# Reading mutations in a minibinder for a LuxR family regulator

The target is a LuxR family two-component transcriptional regulator. Its binding site is a largely helical surface, with hydrophobic side chains bordered by charged ones. The binder is a helical protein of 93 residues.

Target sequence: MKTVPPIRILIADDHLVFRLGIRSLLQAEPGIDVVGEAATGERAIELYRQLSPDVLLLDLRMPQGGGIHVVQQVKKFAPEAKILVLTSYEVEEEIYQILQAGARGYALKDIDRTQLVEALRRIHAGEKWIVPTIANRIAERAQRPPLTAREIEVLRLLVRGLTNREIAGVLQIADSTIKNHVNNIISKLDVSDRTEAVAYSLSRGIIAMDDL

Starting binder sequence: SREELIKEGKKKGEEILEELSPKIPPEKRENFLKFGKELLQPTMGIINLDKDAGEIFADEYIKELKKDFIKNPPDPKSKVQKQMLKNLQEILQ

This is the structural model for those sequences.
């Protein structure tokens, strides 16, 4: 009987207890082998290049390179990379951005063992893994033009209650440039004014309350 | 035995808890002593099992664990940490 080679997993997460727990769960599973661990985004990219794992299991928020950056960088040299992102929060814009960057799946870190193993096997087989409760919201989000990185920075400051002048001071750019960014945000979110933009961004998770 | 290795790991977890407690801010220390114990004991049990199986270098994991606990003290309100505790306990059964 010809044996099937194990699925080679790289785990990238900056919290040791979580990373150890996941490693221990996966090492006990037939047909799965944890070949490396990373605690930073930069190390994850380096190890991906060195180890060529079958699936990267990736924390969205890490020091020295966040998860979206890691996906982008890995996809540049490994366009076929299969990446499952785990995160503590279900934030619509972050989910949209990781899928646009090329991740094959997204799940919450409170996922149980059986679902995690199933997700890894489906990702390895070329399938996607997206929590069904958010799939419809992601499809709707895909129809809007994305906020730029600068527009997200401006939006975060708007949510904190800063005026355009204060934002201009913080970002060291002209007031007129901030006004244009605010108008673009309002247009892209398809809302009527600044107040609605703030409320919408919080209610849809574009800006997480924990980020404030 | 497996049971003895787990028990030895839990004992080492208590030693680490006592070592780290003075380094935790006083206002967070009660939660650290209570929930940190619950999380640290099974974690050290697993580290000790993996060390005995030759799968990890325990000293490096323990060093990283100590830094992580000081920087991000265990939080009993964390759903992720509660799930991790459940997972660790399941592994040790």
């Amino acid at each position: 009987m010809k044996t099937v080679p194990p699925i080679r997993i790289l785990i990238a997460d900056d919290h040791l207890v979580f990373r150890l727990g996941i490693r221990s769960l996966l090492q006990a599973e037939p047909g799965i082998d944890v070949v490396g661990e990373a605690a930073t985004g930069e190390r994850a990219i380096e190890l991906y290049r060195q180890l060529s794992p079958d699936v990267l299991l990736l924390d969205l928020r890490m020091p020295q390179g966040g998860g979206i950056h890691v996906v982008q960088q890995v996809k540049k040299f490994a366009p076929e990379a299969k990446i499952l992102v785990l995160t503590s929060y279900e934030v619509e814009e972050e989910i949209y951005q990781i899928l646009q960057a090329g991740a094959r799946g997204y799940a919450l870190k409170d996922i149980d063992r059986t679902q995690l193993v199933e997700a890894l096997r489906r990702i390895h087989a070329g399938e996607k893994w997206i929590v069904p409760t958010i799939a419809n919201r992601i499809a709707e989000r895909a129809q809007r033009p994305p906020l730029t990185a600068r527009e997200i920075e401006v939006l975060r400051l708007l949510v904190r209650g800063l005026t355009n002048r204060e934002i201009a001071g913080v970002l060291q750019i002209a007031d007129s440039t901030i006004k244009n960014h605010v108008n673009n945000i309002i247009s892209k979110l398809d809302v009527s004014d600044r107040t609605e933009a703030v409320a919408y961004s919080l209610s849809r998770g574009i800006i997480a309350m924990d980020d404030l | 035995s497996r049971e003895e290795l787990i028990k030895e790991g839990k004992k080492k977890g208590e030693e680490i808890l006592e070592e780290l407690s003075p380094k935790i801010p006083p206002e967070k220390r009660e939660n650290f002593l209570k929930f940190g114990k619950e999380l640290l004991q099974p974690t050290m049990g697993i580290i000790n099992l993996d060390k005995d199986a030759g799968e990890i270098f325990a000293d490096e994991y323990i060093k990283e664990l100590k830094k992580d606990f000081i920087k991000n003290p265990p939080d009993p309100k964390s759903k992720v940490q509660k799930q991790m505790l459940k997972n660790l306990q399941e592994i040790l059964q």

The site centres on the target helix running from L16 to Q27. Around it lie D14 and H15 in a loop, E37 on a strand, and the stretch from K109 to R113.

Every structure and effect described here is computed, and none comes from a binding measurement. Each candidate carries one mutation in the binder and is compared with the template, meaning the best design so far.

## 1. N72E

What happens when N72, in a binder loop, becomes glutamate?

The mutation is predicted to weaken binding sharply, leaving no reliable model of the complex. N72 only grazes target H15. A new negative charge may be unwelcome near target D13, D14 and D59, but so faint a contact does not establish the cause.

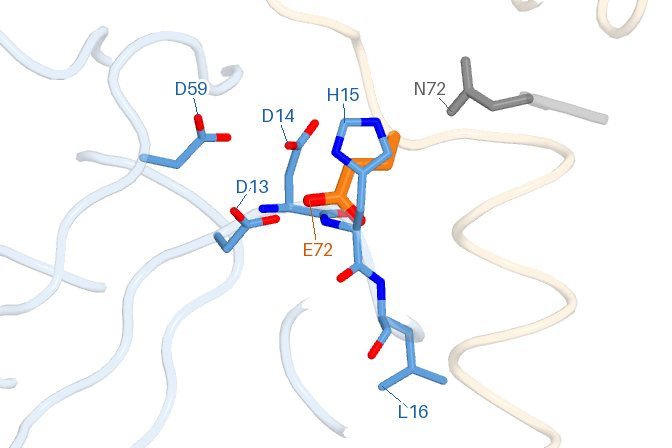
N72E near target D14, H15 and D59, with the old side chain in gray, the new one in orange and target residues in blue. Dashes in these pictures mark polar contacts in a single prediction; the text follows the consensus of the predictions, so the two can differ.

## 2. I46Q

How does glutamine fare in place of I46, on the binder's second helix?

The result is a large predicted loss, and the candidate cannot be placed on the target with confidence. I46 rests against target L20. Glutamine may suit this spot poorly because it brings a polar amide to a hydrophobic surface.

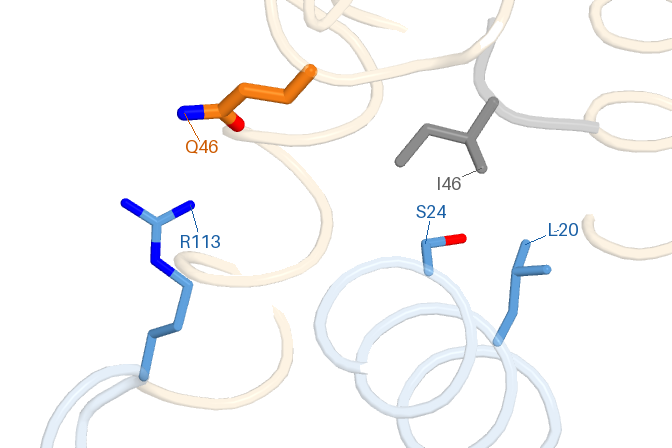
I46Q with target L20, S24 and R113.

## 3. N87P

What does proline do at N87, in the binder's fourth helix?

Predicted binding is about the same, so the template stays. N87 touches target L25, whereas proline lies against F18, G21, I22 and L25 in a shifted pose. Binder V80 and M84 reach target H15, and binder Q83 hydrogen-bonds to target S88. Meanwhile, binder L39 leaves target V17, and binder V80 leaves target F18 and K109. These changes appear to cancel out.

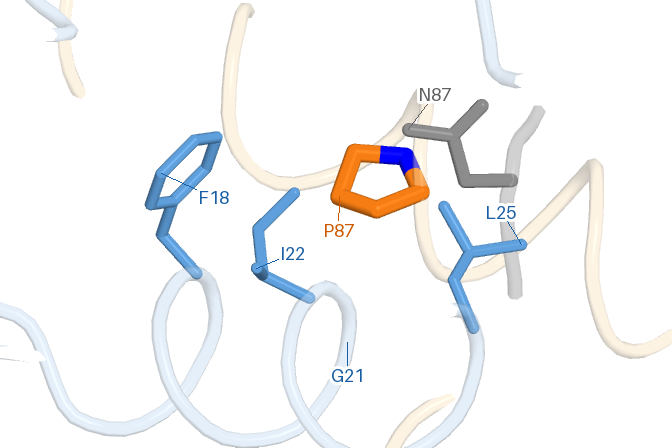
N87P with target F18, G21, I22 and L25.

## 4. E64P

What follows when proline replaces E64, in the binder's third helix?

The modelled interaction gets much weaker, with no dependable bound arrangement. E64 lies against target L16 and forms a salt bridge with target R19. Proline cannot supply that charge, and it lacks the backbone hydrogen that helps hold a helix together. Either could contribute.

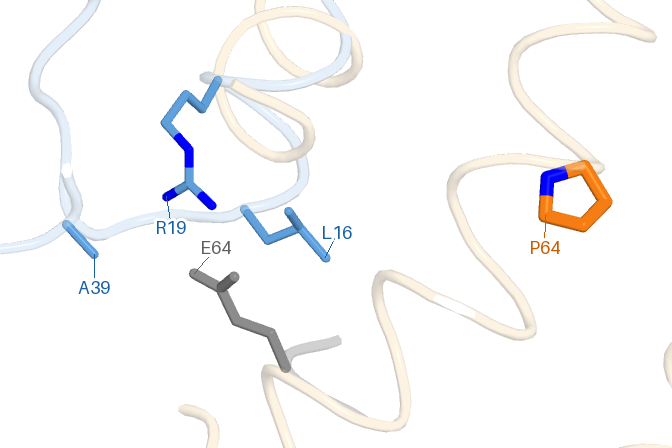
E64P with target L16, R19 and A39.

## 5. F69V

How does the binder respond when F69, in its third helix, shrinks to valine?

Predicted binding hardly changes, and the mutation is not kept. The phenylalanine ring touches target V17, while valine makes no consistent contact with the target. This contact seems dispensable, perhaps because binder L39 and M84 also cover target V17 in the template.

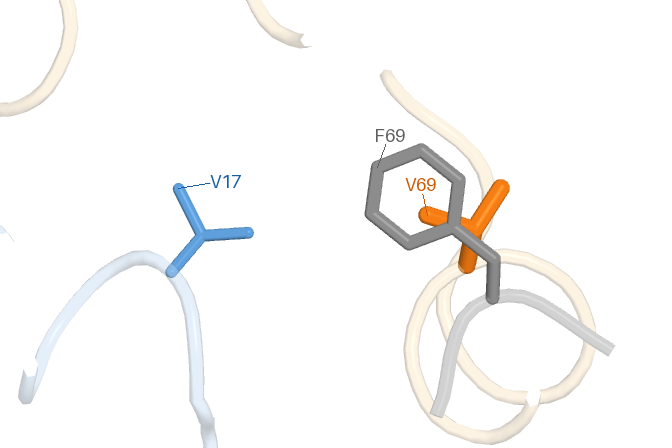
F69V with target V17.

## 6. Y61W

What is the effect of tryptophan at Y61, in the binder's third helix?

This candidate is expected to be a weaker binder. Tyrosine lies against target L16 and L20 and hydrogen-bonds to target E37. Tryptophan keeps the leucine contacts but loses the hydrogen bond, and binder L39 parts from target V17. A larger ring apparently does not make up for the missing polar link.

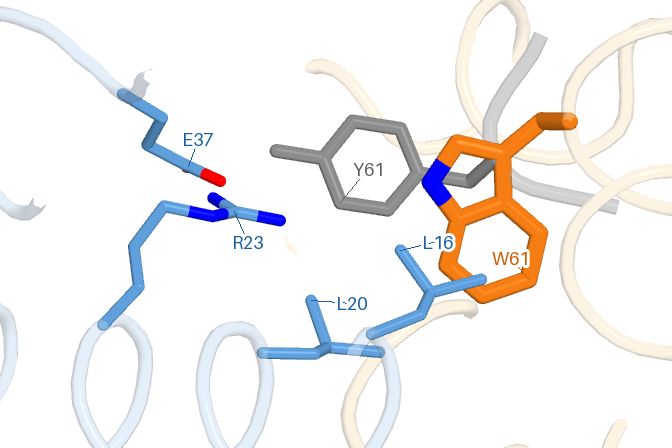
Y61W with target L16, L20, R23 and E37.

## 7. D68H

How does histidine fare at D68, in the binder's third helix?

It brings a large predicted loss, and the binding mode becomes uncertain. D68 sits lightly against target D14, H15, L16 and V17, where the target helix begins. A small acidic side chain often suits the exposed backbone NH groups at the start of a helix, a role that a bulkier ring may fill poorly.

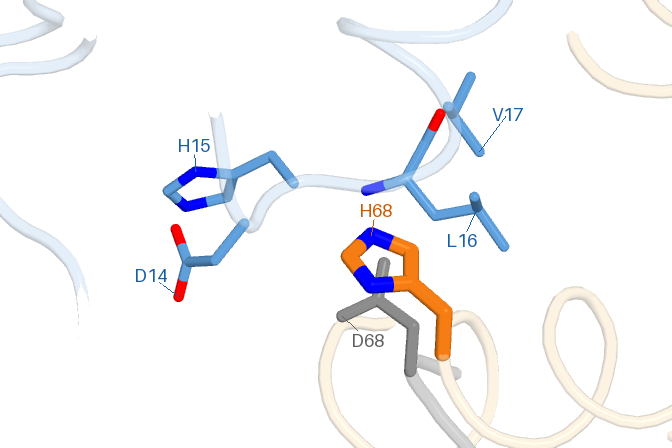
D68H with target D14, H15, L16 and V17.

## 8. E19D

What happens when E19, in the binder's first helix, is shortened to aspartate?

Binding is predicted to weaken greatly, and no trustworthy complex emerges. E19 has no lasting contact with the target, so the interface does not explain this. Aspartate favors helices less than glutamate does, which makes an effect on the binder's own fold one possibility.

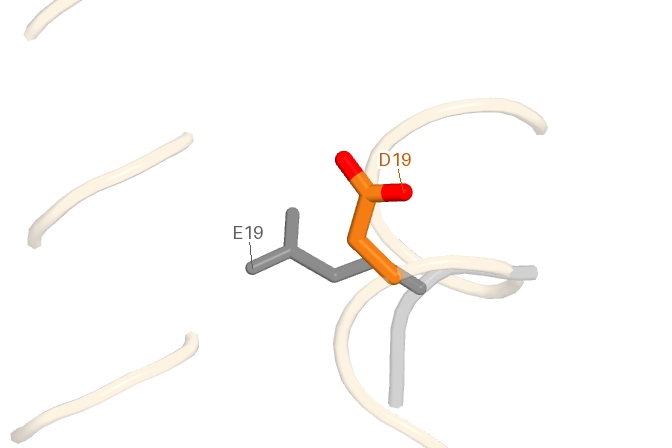
E19D, with no target residue close enough to be drawn.

## 9. I46A

What does alanine do at I46, on the binder's second helix?

It is predicted to strengthen binding, and this candidate becomes the template. Isoleucine's contact with target L20 gives way to a light touch on target S24. Elsewhere, binder N87 gains a hydrogen bond to the backbone of target I111. A small, helix-friendly side chain may let the binder settle better, without the polar bulk that glutamine brings.

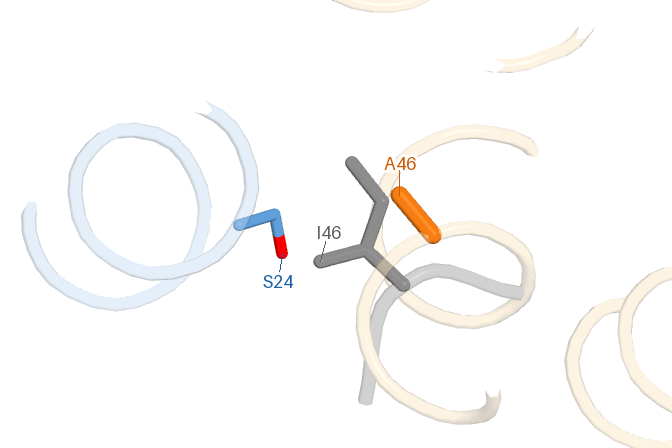
I46A with target S24.

## 10. D50F

How does phenylalanine fare in place of D50, on the binder's second helix?

The modelled interaction gets stronger, making I46A + D50F the template. Aspartate forms a salt bridge with target R23, and touches and hydrogen-bonds to target Q27. Phenylalanine instead spreads across target L20, R23, S24 and Q27. A broad ring plausibly suits the leucine and the carbon-rich stems of the arginine and glutamine.

Other contacts rearrange too. Binder E55 takes over from binder D52 in pairing with target R23, binder A46 replaces binder T43 against target L20, and binder E64 meets target L16. The salt bridge from binder K51 to target D33 disappears.

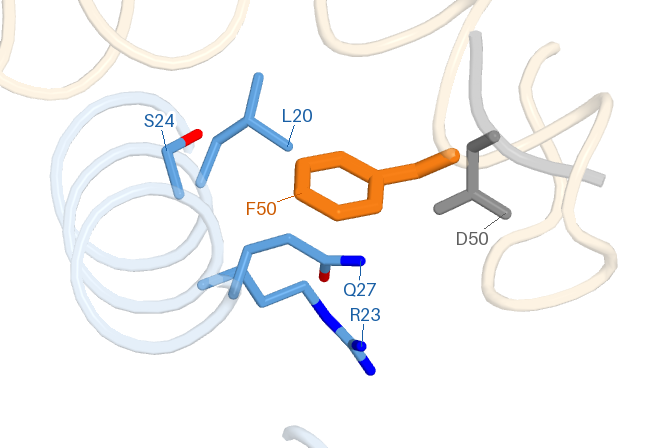
D50F with target L20, R23, S24 and Q27.

## 11. E64K

What follows when lysine reverses the charge of E64, in the binder's third helix?

The candidate is expected to be a much weaker binder. Lysine still touches target L16, but the salt bridge to target R19 is gone, and the like charges may repel. Binder L39 also loses target V17, and binder N87 loses the hydrogen bond it makes in this template to the backbone of target G21.

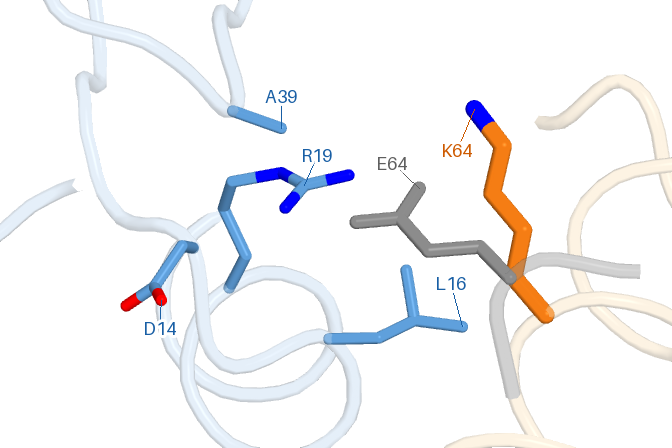
E64K with target D14, L16, R19 and A39.

## 12. Q83R

What is the effect of arginine at Q83, in the binder's fourth helix?

There is no clear predicted gain or loss, so the template stands. Glutamine rests against target D110. Arginine keeps that contact, hydrogen-bonds to the same residue's backbone and reaches target D112. The extra contacts may be offset by the cost of pinning down a long, flexible side chain.

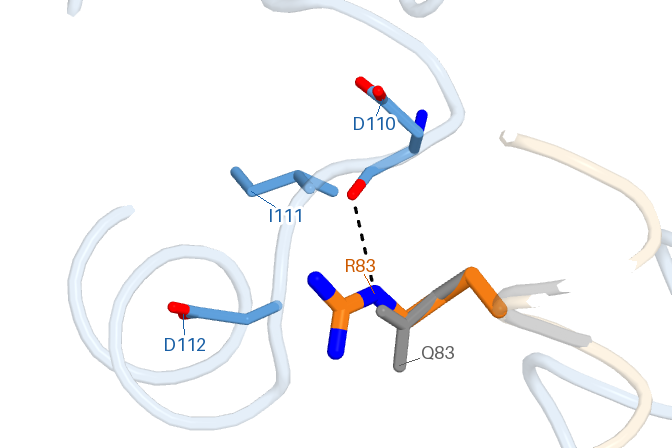
Q83R with target D110, I111 and D112.

## 13. E64A

How does the binder respond to alanine at E64, in its third helix?

Predicted binding weakens sharply. Alanine retains the contact with target L16 but cannot pair with target R19. Since it neither disrupts helices nor adds a positive charge, it points to the missing salt bridge as the likely problem shared with proline and lysine.

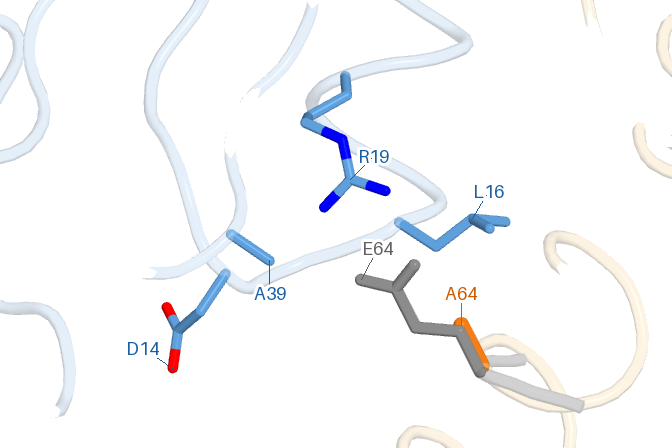
E64A with target D14, L16, R19 and A39.

## 14. E90N

What happens when E90, in the binder's fourth helix, becomes asparagine?

The outcome is a predicted loss. Glutamate forms a salt bridge with target R113, whereas the shorter, neutral asparagine has no persistent target contact. This charge pair seems useful, although the loss is smaller than those at binder position 64.

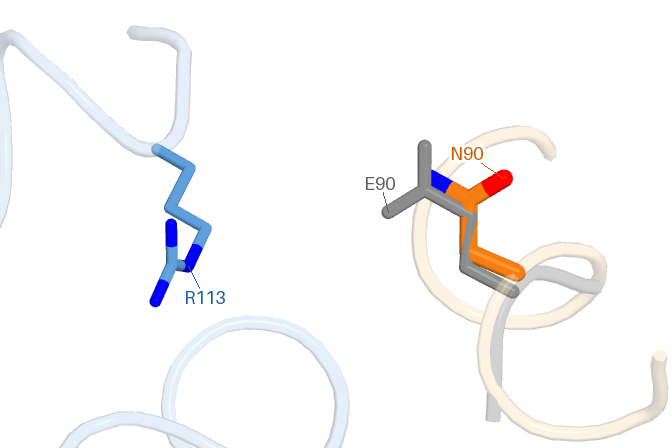
E90N with target R113.

## 15. M84P

What does proline do at M84, in the binder's fourth helix?

The modelled interaction gets far weaker, and no convincing docked structure is found. Methionine nestles among target V17, F18, G21 and I22. Proline lacks the reach to cover this hydrophobic patch and may also distort the binder's helix. This candidate cannot separate the two effects.

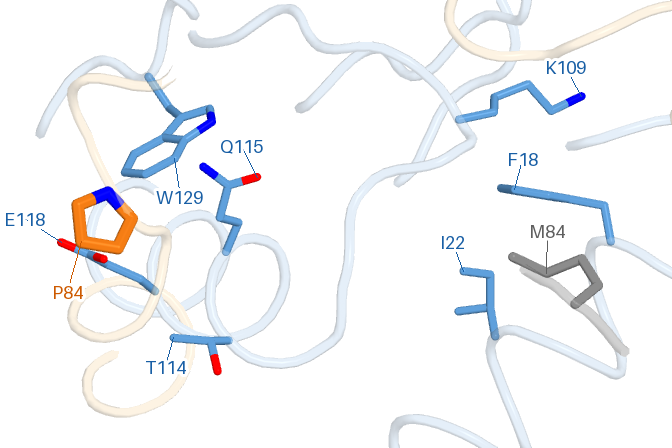
M84P with target F18, I22 and K109.

## 16. D68Q

How does glutamine fare at D68, in the binder's third helix?

It is predicted to weaken binding greatly. In this template, aspartate touches target H15 and hydrogen-bonds to the backbone of target L16. Glutamine keeps both interactions, and adds contact with target L16 and a hydrogen bond to the backbone of target D14. Binder Y61 also comes to rest against target E37.

However, binder M84 loses target I22, and binder N87 loses its hydrogen bond to target G21. The local contacts alone do not explain the loss. Taken with the histidine result, it suggests that aspartate's short reach, its charge or both matter.

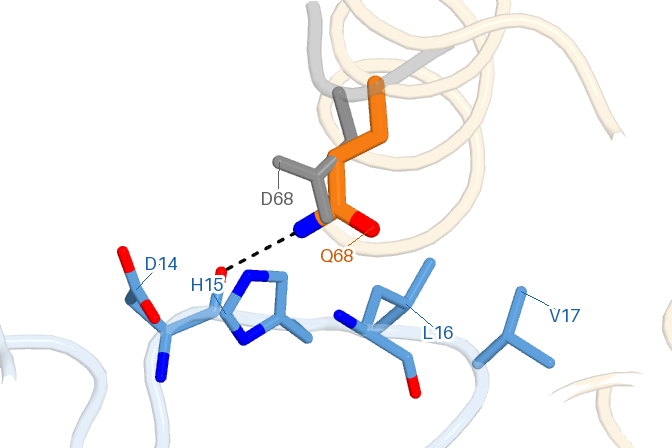
D68Q with target D14, H15, L16 and V17.

## 17. Y61H

What is the effect of histidine at Y61, in the binder's third helix?

Predicted binding stays roughly level, and the template keeps its tyrosine. Histidine preserves the contact with target L16 and the hydrogen bond to target E37, though both it and binder A46 lose touch with target L20. A smaller ring seems acceptable while the polar link survives.

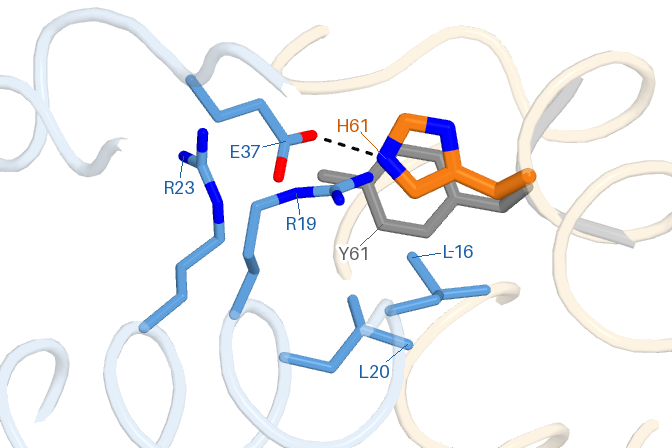
Y61H with target L16, L20 and E37.

## 18. Y61F

What follows when phenylalanine replaces Y61, in the binder's third helix?

A large predicted loss follows, with no reliable placement on the target. Phenylalanine has a ring like the one that meets target L16 and L20, but lacks the hydroxyl that bonds to target E37. That bond is probably important: histidine keeps it and holds level, while tryptophan and phenylalanine both fall behind.

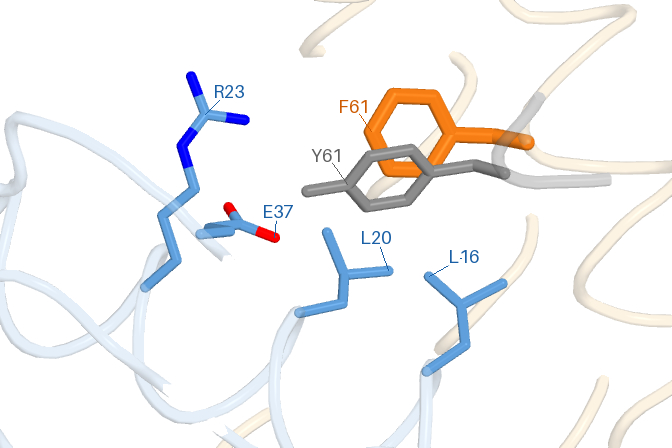
Y61F with target L16, L20, R23 and E37.

## The final design

The best design overall is I46A + D50F. It is expected to be a much stronger binder than the starting design, and its interface is modelled with confidence.

Final binder sequence: SREELIKEGKKKGEEILEELSPKIPPEKRENFLKFGKELLQPTMGAINLFKDAGEIFADEYIKELKKDFIKNPPDPKSKVQKQMLKNLQEILQ

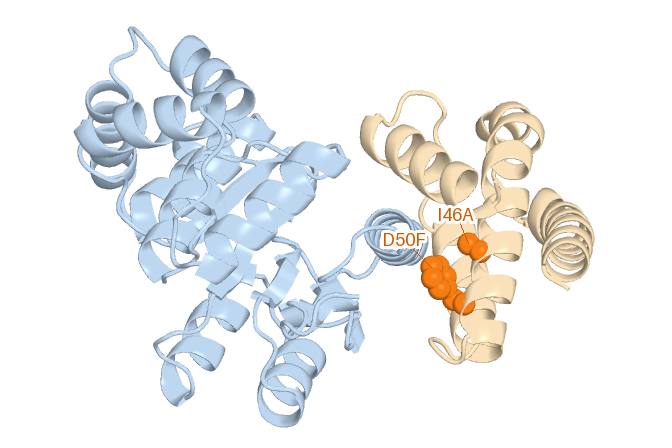
The whole final complex, with the target in pale blue, the binder in pale orange and the side chains of I46A + D50F as orange spheres.

## What this target wants from a binder

The predictions favor hydrophobic cover along the target helix. On the binder, that means a small alanine at position 46 and an aromatic ring at 50, over target L20, R23, S24 and Q27. They also favor keeping binder M84 against target V17, F18, G21 and I22, although only proline was tried there. Binder L39, I47, L65, L88 and I91 add further cover but are untested.

Around this patch, the predictions favor specific polar partners. Binder position 61 does best with a ring that hydrogen-bonds to target E37, either tyrosine or histidine. Binder E64 and E90 pair with target R19 and R113, and the short, acidic binder D68 meets the backbone of target L16. Binder positions 69, 83 and 87 each tolerate the substitution tried, without a predicted gain.

The predictions argue against removing those polar links, enlarging and neutralizing binder D68, or placing glutamine at binder position 46 or proline at 64 or 84. They also favor leaving binder E19 and N72 alone, since even residues with little or no target contact can be costly to change.